The target is the addiction module toxin RelE, from Bacteria candidate phyla: MKYQVSLAPAVTKFLTKVTKQDRYRIIKGLLSLRQDPFLGKKLKGMFAGFYSIRVWPYRIIYDVRQKECLVFVIRIGSRKDVYRCRS

The starting antibody Fv, numbered sequentially along each chain: VH: QVQLQQSGPRLVRPSQTLSLTCAISGDSVSSDDAAWSWIRQSPSRGLEWLGRTFYRNRWRDDYAVSVKSRITVNPDTSRNQFTLQLNSVTPEDTALYYCARLISGLSDDDDDEEYWGQGTLVTVSS VL: QSALTQPASVSGSPGQSITISCTGTSSDIEGYGGVSWYQQHPDKAPKVLLYEVSERASGVSSRFSGSKSGNTASLTISGLQAEDQADYHCSSQVSFRKYVFGGGTKLTVL

Backbone model:
Amino acid sequence: MKYQVSLAPAVTKFLTKVTKQDRYRIIKGLLSLRQDPFLGKKLKGMFAGFYSIRVWPYRIIYDVRQKECLVFVIRIGSRKDVYRCRS
Amino acid sequence: QVQLQQSGPRLVRPSQTLSLTCAISGDSVSSDDAAWSWIRQSPSRGLEWLGRTFYRNRWRDDYAVSVKSRITVNPDTSRNQFTLQLNSVTPEDTALYYCARLISGLSDDDDDEEYWGQGTLVTVSS
Amino acid sequence: QSALTQPASVSGSPGQSITISCTGTSSDIEGYGGVSWYQQHPDKAPKVLLYEVSERASGVSSRFSGSKSGNTASLTISGLQAEDQADYHCSSQVSFRKYVFGGGTKLTVL
């Protein structure tokens, strides 16, 4: 069974602002999660329970909702910014 | 401190199975923070990643296309080791074989270090 | 041949800076995990220097730095020292499931 990938509104907005080349690379990374989203980096601390993948230089944080076969993408940004606590 | 110690025969005849073992100390083969790889090196091909095994919710394996039909990488949790089996070898499989824990992006911790075995030169000849 | 192309050899004098290139397709260089660099002395296993293009591995001197421009990643060694004489390899985790290596570069310190 394949997972569906869903994007938070902020992620969709981010994708409209990057170059076409970066958008393509990010979308390829997101599509790879459909087969096996558990291969991402398991996050700890304030992001415990979430995962991230890399599409250099970006990081993508997502939640795996296994019962729904859904990957929900929460954040995308640089390594330094994407893990920052919201203020 | 993580250390990897290799063992196995150095001479294998053509058509036989090459079998190598990598014993792990200082970490667990079943850690969901790490993946366990085999790499080989030869003058004609340079460094060549062969495959890996790791545990993430279940045991998983990944193999290079060039060897996928002949390779198996198996964990052994009771002995805390992992093995390489390469079937139907030819002289082109003669190489220096390494096991390694590569930076894999599976964990925040220890994601800036790699550990490599000492290497085992395996010759495939009659 | 390897998916990543490196010069066969480079040389430099002590104290100089040298740069080793690693060129591939956009998918190979801008892969899932980015480019890594390894140092290998004779009869030793490779030792990772950099990962994710420019991040130094644990314990690696700041004399080693990395960058990328287009489809070429670069390793720069500043303040060249005799012990830097070794083979250098680039690699890329091109997908979740696949790694590739460059052909290697022999660095000679004159």

All structures and outcomes here are computed predictions rather than laboratory measurements.

## Heavy-chain Leu106

Problem: What does heavy-chain Leu106→Phe do in CDR-H3?

Solution: The calculation is indifferent, so the starting design remains the reference. Leucine only grazes target Leu39 through Lys42, whereas phenylalanine rests against Leu39 and Ile53. Contacts lost by heavy-chain Arg56 may offset that gain.

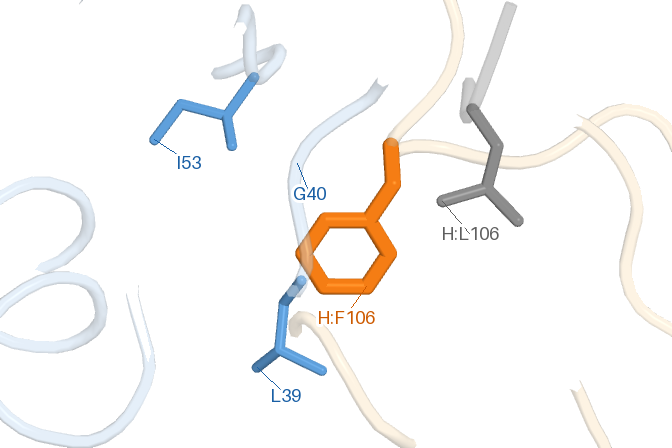
Heavy-chain Leu106→Phe, with the old side chain (gray) overlaid on the new (orange), beside target Leu39, Gly40 and Ile53 (blue). Each close-up shows one of several predicted models, with close polar atoms joined by dashes; the text goes by what most predictions agree on, which may be fewer bonds.

## Light-chain Arg97

Problem: How does light-chain Arg97→Leu fare in CDR-L3?

Solution: It is about neutral and is not kept. Arginine's salt bridge to target Asp36 and contact with Leu39 disappear, perhaps harmlessly because heavy-chain Arg60 engages both residues.

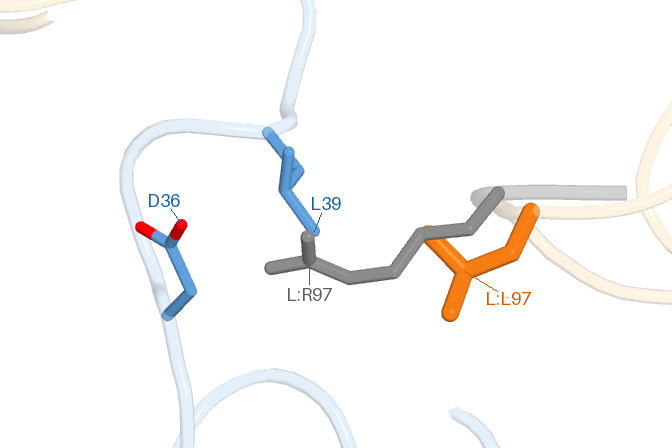
Light-chain Arg97→Leu near target Asp36 and Leu39.

## Swaps in CDR-H2, L1 and L2

Problem: What if heavy-chain Arg56→Thr joins light-chain Gly33→Phe and Glu52→Arg?

Solution: The calculation disfavors this mutant. In the reference, heavy-chain Arg56 hydrogen-bonds to the target backbone, while light-chain Gly33 skims target Arg54 and light-chain Glu52 pairs with target Arg54 and Arg59. Reversing that charge could cause repulsion, but the mutant cannot be placed reliably, and no swap can be blamed alone.

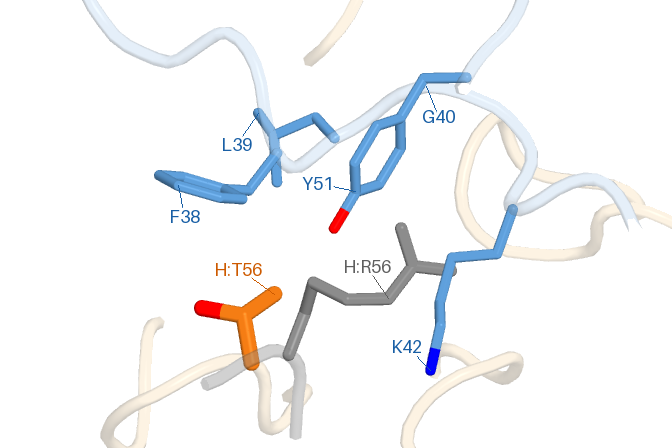
Heavy-chain Arg56→Thr, overlaid on the earlier pose, near target Phe38, Gly40 and Lys42.

## Heavy-chain Asp108

Problem: Does heavy-chain Asp108→Glu matter in CDR-H3?

Solution: The result is essentially unchanged, and aspartate stays. Both acids lie against target Lys41, so the extra length seems to add little.

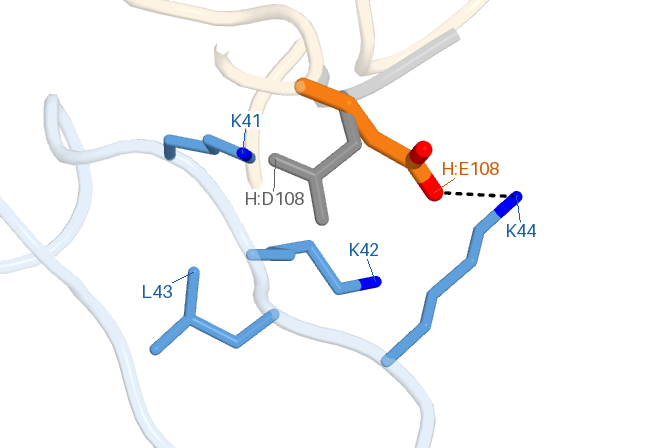
Heavy-chain Asp108→Glu beside target Lys41 through Lys44.

## Heavy-chain Arg56

Problem: What follows from heavy-chain Arg56→Leu in CDR-H2?

Solution: It is strongly disfavored. Arginine lies along target Phe38 and Lys42 and hydrogen-bonds to the backbone of Phe38 and Gly40. Leucine's side chain cannot donate such bonds, which may be why no dependable binding arrangement emerges.

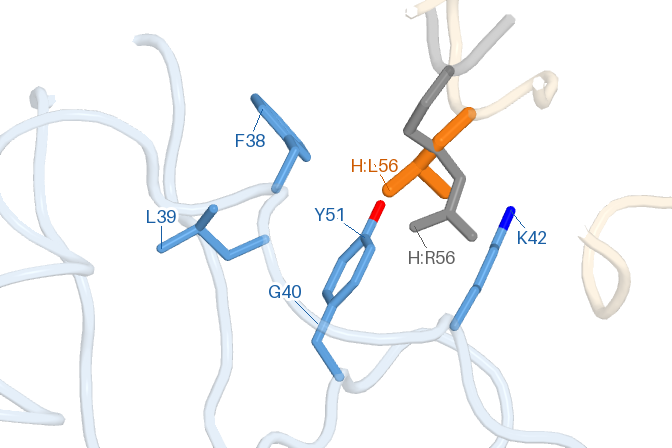
Heavy-chain Arg56→Leu near target Phe38, Gly40 and Lys42.

## Heavy-chain Phe54

Problem: What is the effect of heavy-chain Phe54→Lys in CDR-H2?

Solution: The mutant roughly ties with the reference and is set aside. The aromatic ring sits against target Leu39, which lysine scarcely reaches. Other contacts come and go, and this particular one appears dispensable.

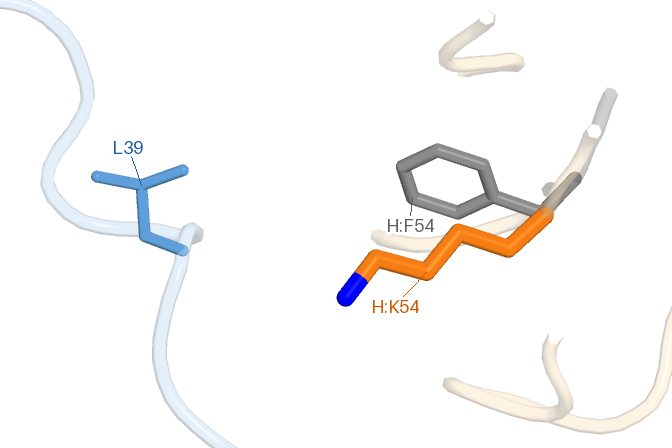
Heavy-chain Phe54→Lys next to target Leu39.

## Swaps in CDR-H2 and H3

Problem: How do heavy-chain Arg56→Leu, Arg60→His and Asp108→Pro behave together?

Solution: The calculation strongly disfavors them. The replaced residues contact target Phe38, Asp36 and Lys41 respectively, and the mutant's placement is too uncertain to reveal new contacts. Heavy-chain Arg56→Leu alone is already very costly, leaving the other swaps' effects unclear.

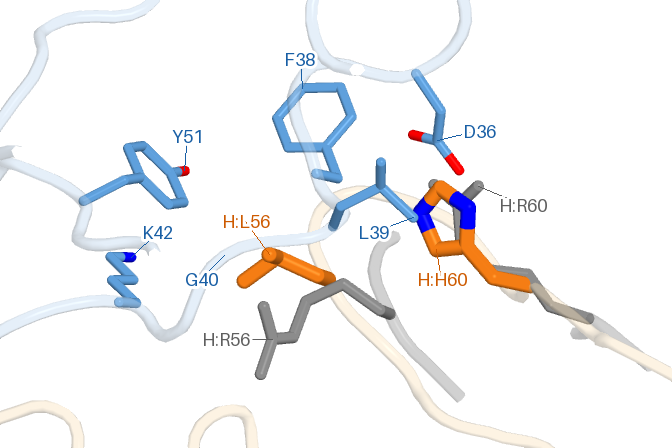
Heavy-chain Arg56→Leu and Arg60→His near target Asp36, Phe38, Leu39 and Lys42.

## Heavy-chain Ser107

Problem: What happens with heavy-chain Ser107→Thr in CDR-H3?

Solution: It is favored by the calculation and becomes the reference. Serine only brushes target Lys41, whereas threonine's backbone hydrogen-bonds to target Arg54. Nearby, heavy-chain Asp108 and Asp109 gain salt bridges to target Lys44 and Lys41 respectively. The branched side chain may steer the loop into a shape that better presents its backbone and acids to this basic surface.

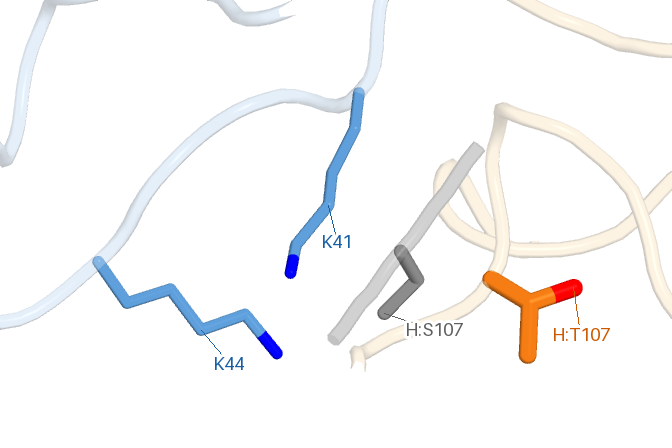
Heavy-chain Ser107→Thr near target Lys41 and Lys44.

## Heavy-chain Asp33

Problem: How does heavy-chain Asp33→Trp play out in CDR-H1?

Solution: It makes little difference and is not adopted. Aspartate hardly meets target Lys44, while tryptophan leans on it and hydrogen-bonds to the backbone of target Lys42. The contacts do not explain why these additions bring no gain.

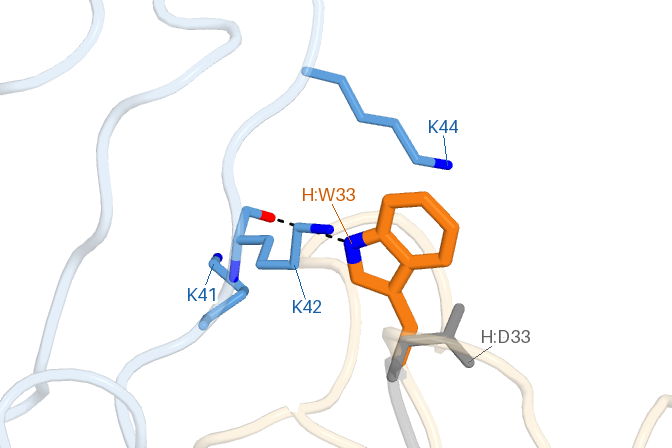
Heavy-chain Asp33→Trp beside target Lys41, Lys42 and Lys44.

## Heavy-chain Arg60

Problem: What comes of heavy-chain Arg60→Tyr in CDR-H2?

Solution: This swap is disfavored. Tyrosine still touches target Asp36 and Leu39, but has no charge to replace arginine's salt bridge with Asp36. That loss is a plausible cause, although heavy-chain Asp108 and Asp109 also lose salt bridges.

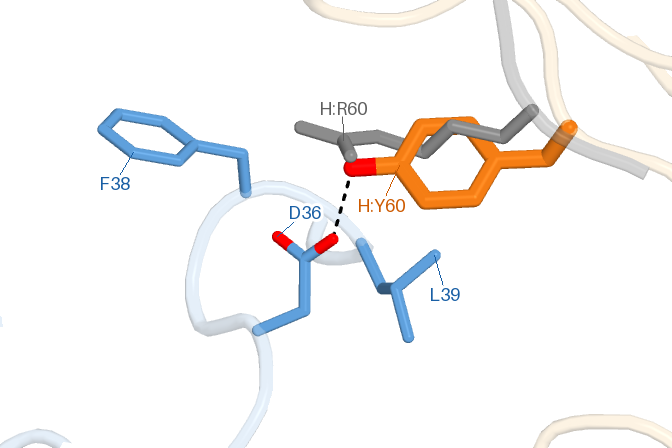
Heavy-chain Arg60→Tyr near target Asp36, Phe38 and Leu39.

## Light-chain Glu30

Problem: What does light-chain Glu30→Asp change in CDR-L1?

Solution: The calculation favors it, and it joins heavy-chain Thr107 in the reference. Both acids rest against target Arg25 and hydrogen-bond to it through their backbone, but the shorter aspartate gives up the salt bridge. These contacts leave the improvement unexplained.

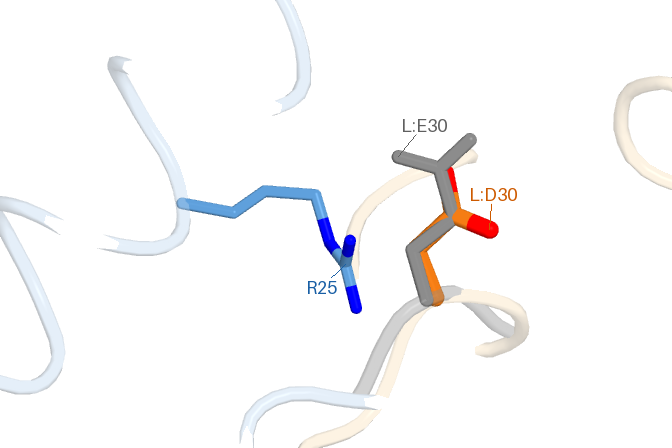
Light-chain Glu30→Asp beside target Arg25.

## Swaps in CDR-H3, L1 and L3

Problem: What if heavy-chain Asp109→Asn is combined with light-chain Gly33→Val and Phe96→Tyr?

Solution: The mutant is favored, and all three swaps enter the reference. Light-chain Tyr96 keeps the ring's contacts with target Gly29, Ser32 and Ile53, and its hydroxyl adds a hydrogen bond to the backbone of target Arg54. Light-chain Val33, like glycine, makes only glancing contact. Heavy-chain Asn109 gives up salt bridges to target Lys41, Arg54 and Arg59, while heavy-chain Asp33 picks up one to Lys41. The tyrosine's new bond may help, but the swaps' contributions cannot be separated.

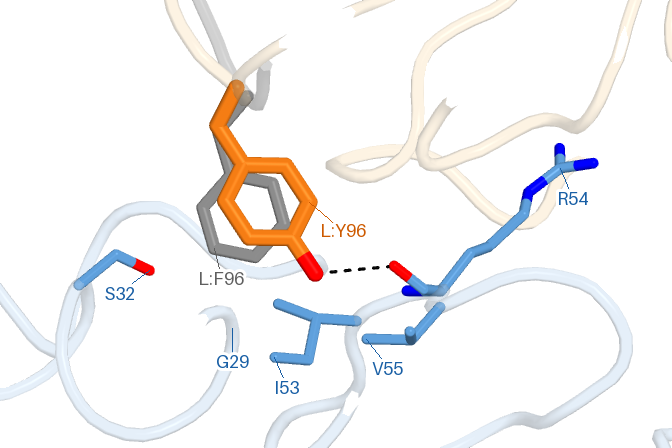
Light-chain Phe96→Tyr among target Gly29, Ser32, Ile53 and Arg54.

## Heavy-chain Ser104

Problem: How does heavy-chain Ser104→Arg fare in CDR-H3?

Solution: It is disfavored by a wide margin. Either residue hydrogen-bonds to target Arg54 through its own backbone, but heavy-chain Arg56 now loses target Leu39, and heavy-chain Arg58 loses its salt bridge to target Asp36. The much larger side chain may be unsettling the surrounding interface.

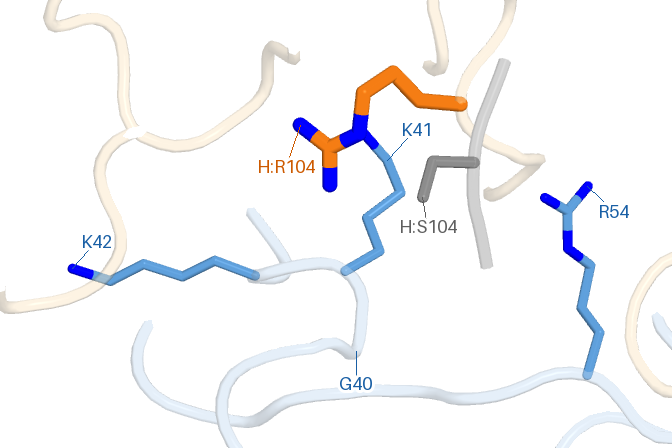
Heavy-chain Ser104→Arg, with the old binder overlaid on the new pose, near target Gly40, Lys41, Lys42 and Arg54.

## Heavy-chain Arg60 revisited

Problem: What does heavy-chain Arg60→Met do?

Solution: The calculation strongly disfavors it. Arginine pairs with target Asp36 and lies against Leu39, whereas methionine only skims these and Phe38. Together with the tyrosine mutant, this suggests that the position needs a positive charge facing target Asp36.

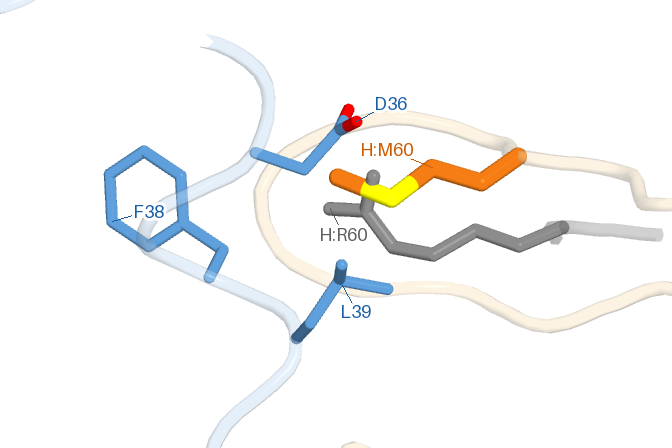
Heavy-chain Arg60→Met near target Asp36, Phe38 and Leu39.

## Light-chain Val33

Problem: What follows from light-chain Val33→Glu in CDR-L1?

Solution: This mutant is heavily disfavored. Valine grazes target Arg54 and Trp56, while glutamate grazes only Arg54 and forms no salt bridge despite the opposite charges. An unpaired acid may be costly here, and heavy-chain Arg58 also loses its link to target Asp36.

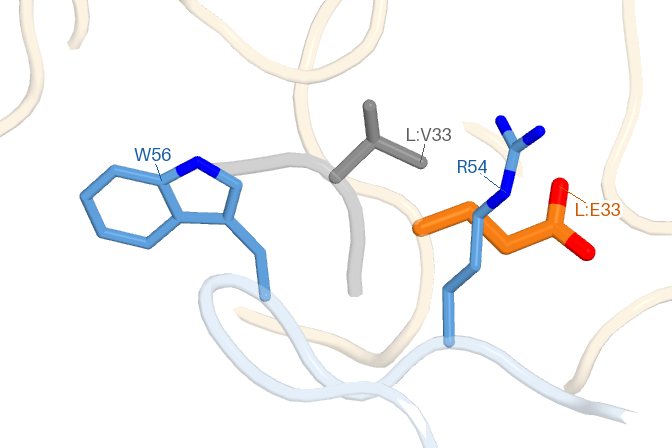
Light-chain Val33→Glu beside target Arg54 and Trp56.

## Heavy-chain Leu106 revisited

Problem: How does heavy-chain Leu106→Phe behave in the current reference?

Solution: This time it is disfavored. Leucine now sits against target Leu39 already, and phenylalanine adds no new partner. Meanwhile heavy-chain Asp33 loses its salt bridge to target Lys41, and heavy-chain Arg56 its hydrogen bond to target Leu39. The ring may disturb its neighbors in both settings, with extra packing compensating only in the starting design.

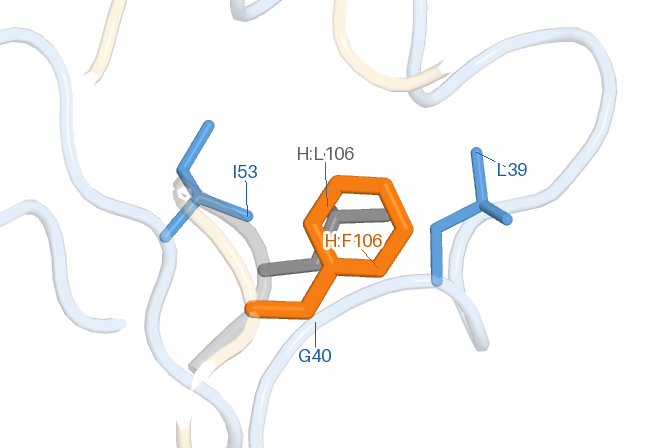
Heavy-chain Leu106→Phe near target Leu39, Gly40 and Ile53.

## Heavy-chain Ser104 revisited

Problem: What is the effect of heavy-chain Ser104→Tyr?

Solution: It is strongly disfavored by the calculation. Tyrosine hydrogen-bonds to the backbone of target Leu39, but the bond to target Arg54 disappears and heavy-chain Arg56 loses its hold on Leu39. As with arginine, excess bulk is a likely reason.

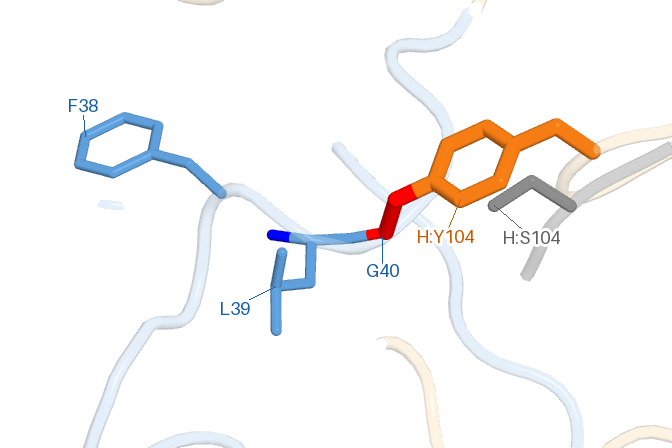
Heavy-chain Ser104→Tyr, with the old binder overlaid on the new pose, near target Phe38, Leu39 and Gly40.

## What the predictions favor

The best design carries heavy-chain Ser107→Thr and Asp109→Asn with light-chain Glu30→Asp, Gly33→Val and Phe96→Tyr. The calculation strongly favors it over the start and models its interface with confidence.

Its sequence: VH: QVQLQQSGPRLVRPSQTLSLTCAISGDSVSSDDAAWSWIRQSPSRGLEWLGRTFYRNRWRDDYAVSVKSRITVNPDTSRNQFTLQLNSVTPEDTALYYCARLISGLTDNDDDEEYWGQGTLVTVSS VL: QSALTQPASVSGSPGQSITISCTGTSSDIDGYVGVSWYQQHPDKAPKVLLYEVSERASGVSSRFSGSKSGNTASLTISGLQAEDQADYHCSSQVSYRKYVFGGGTKLTVL

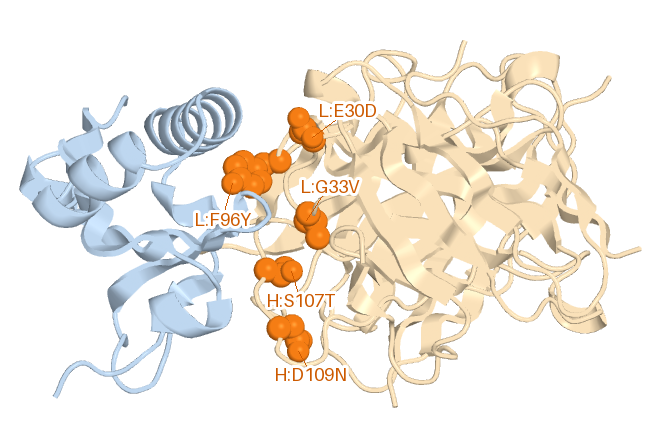
The final complex, with the target pale blue, the binder pale orange and the side chains that differ from the start as orange spheres.

Along target Asp36 to Gly40, the predictions favor arginines in CDR-H2: heavy-chain Arg56 to hydrogen-bond to the target backbone, and heavy-chain Arg60, accompanied by Arg58, to pair with target Asp36. The basic target patch of Arg54, Arg59 and Arg79 is met by acids, namely heavy-chain Asp108, Asp110 and Asp112 and light-chain Glu52.

CDR-H3 also holds target Arg54 through its backbone, and does best with a small serine at heavy-chain 104, leucine at 106 and threonine at 107. In the light chain, aspartate at 30 is preferred beside target Arg25, and the favored combination has an aromatic Tyr96 against target Gly29, Ser32 and Ile53.

The predictions argue against uncharged replacements for heavy-chain Arg56 or Arg60, bulky residues at heavy-chain 104 and glutamate at light-chain 33.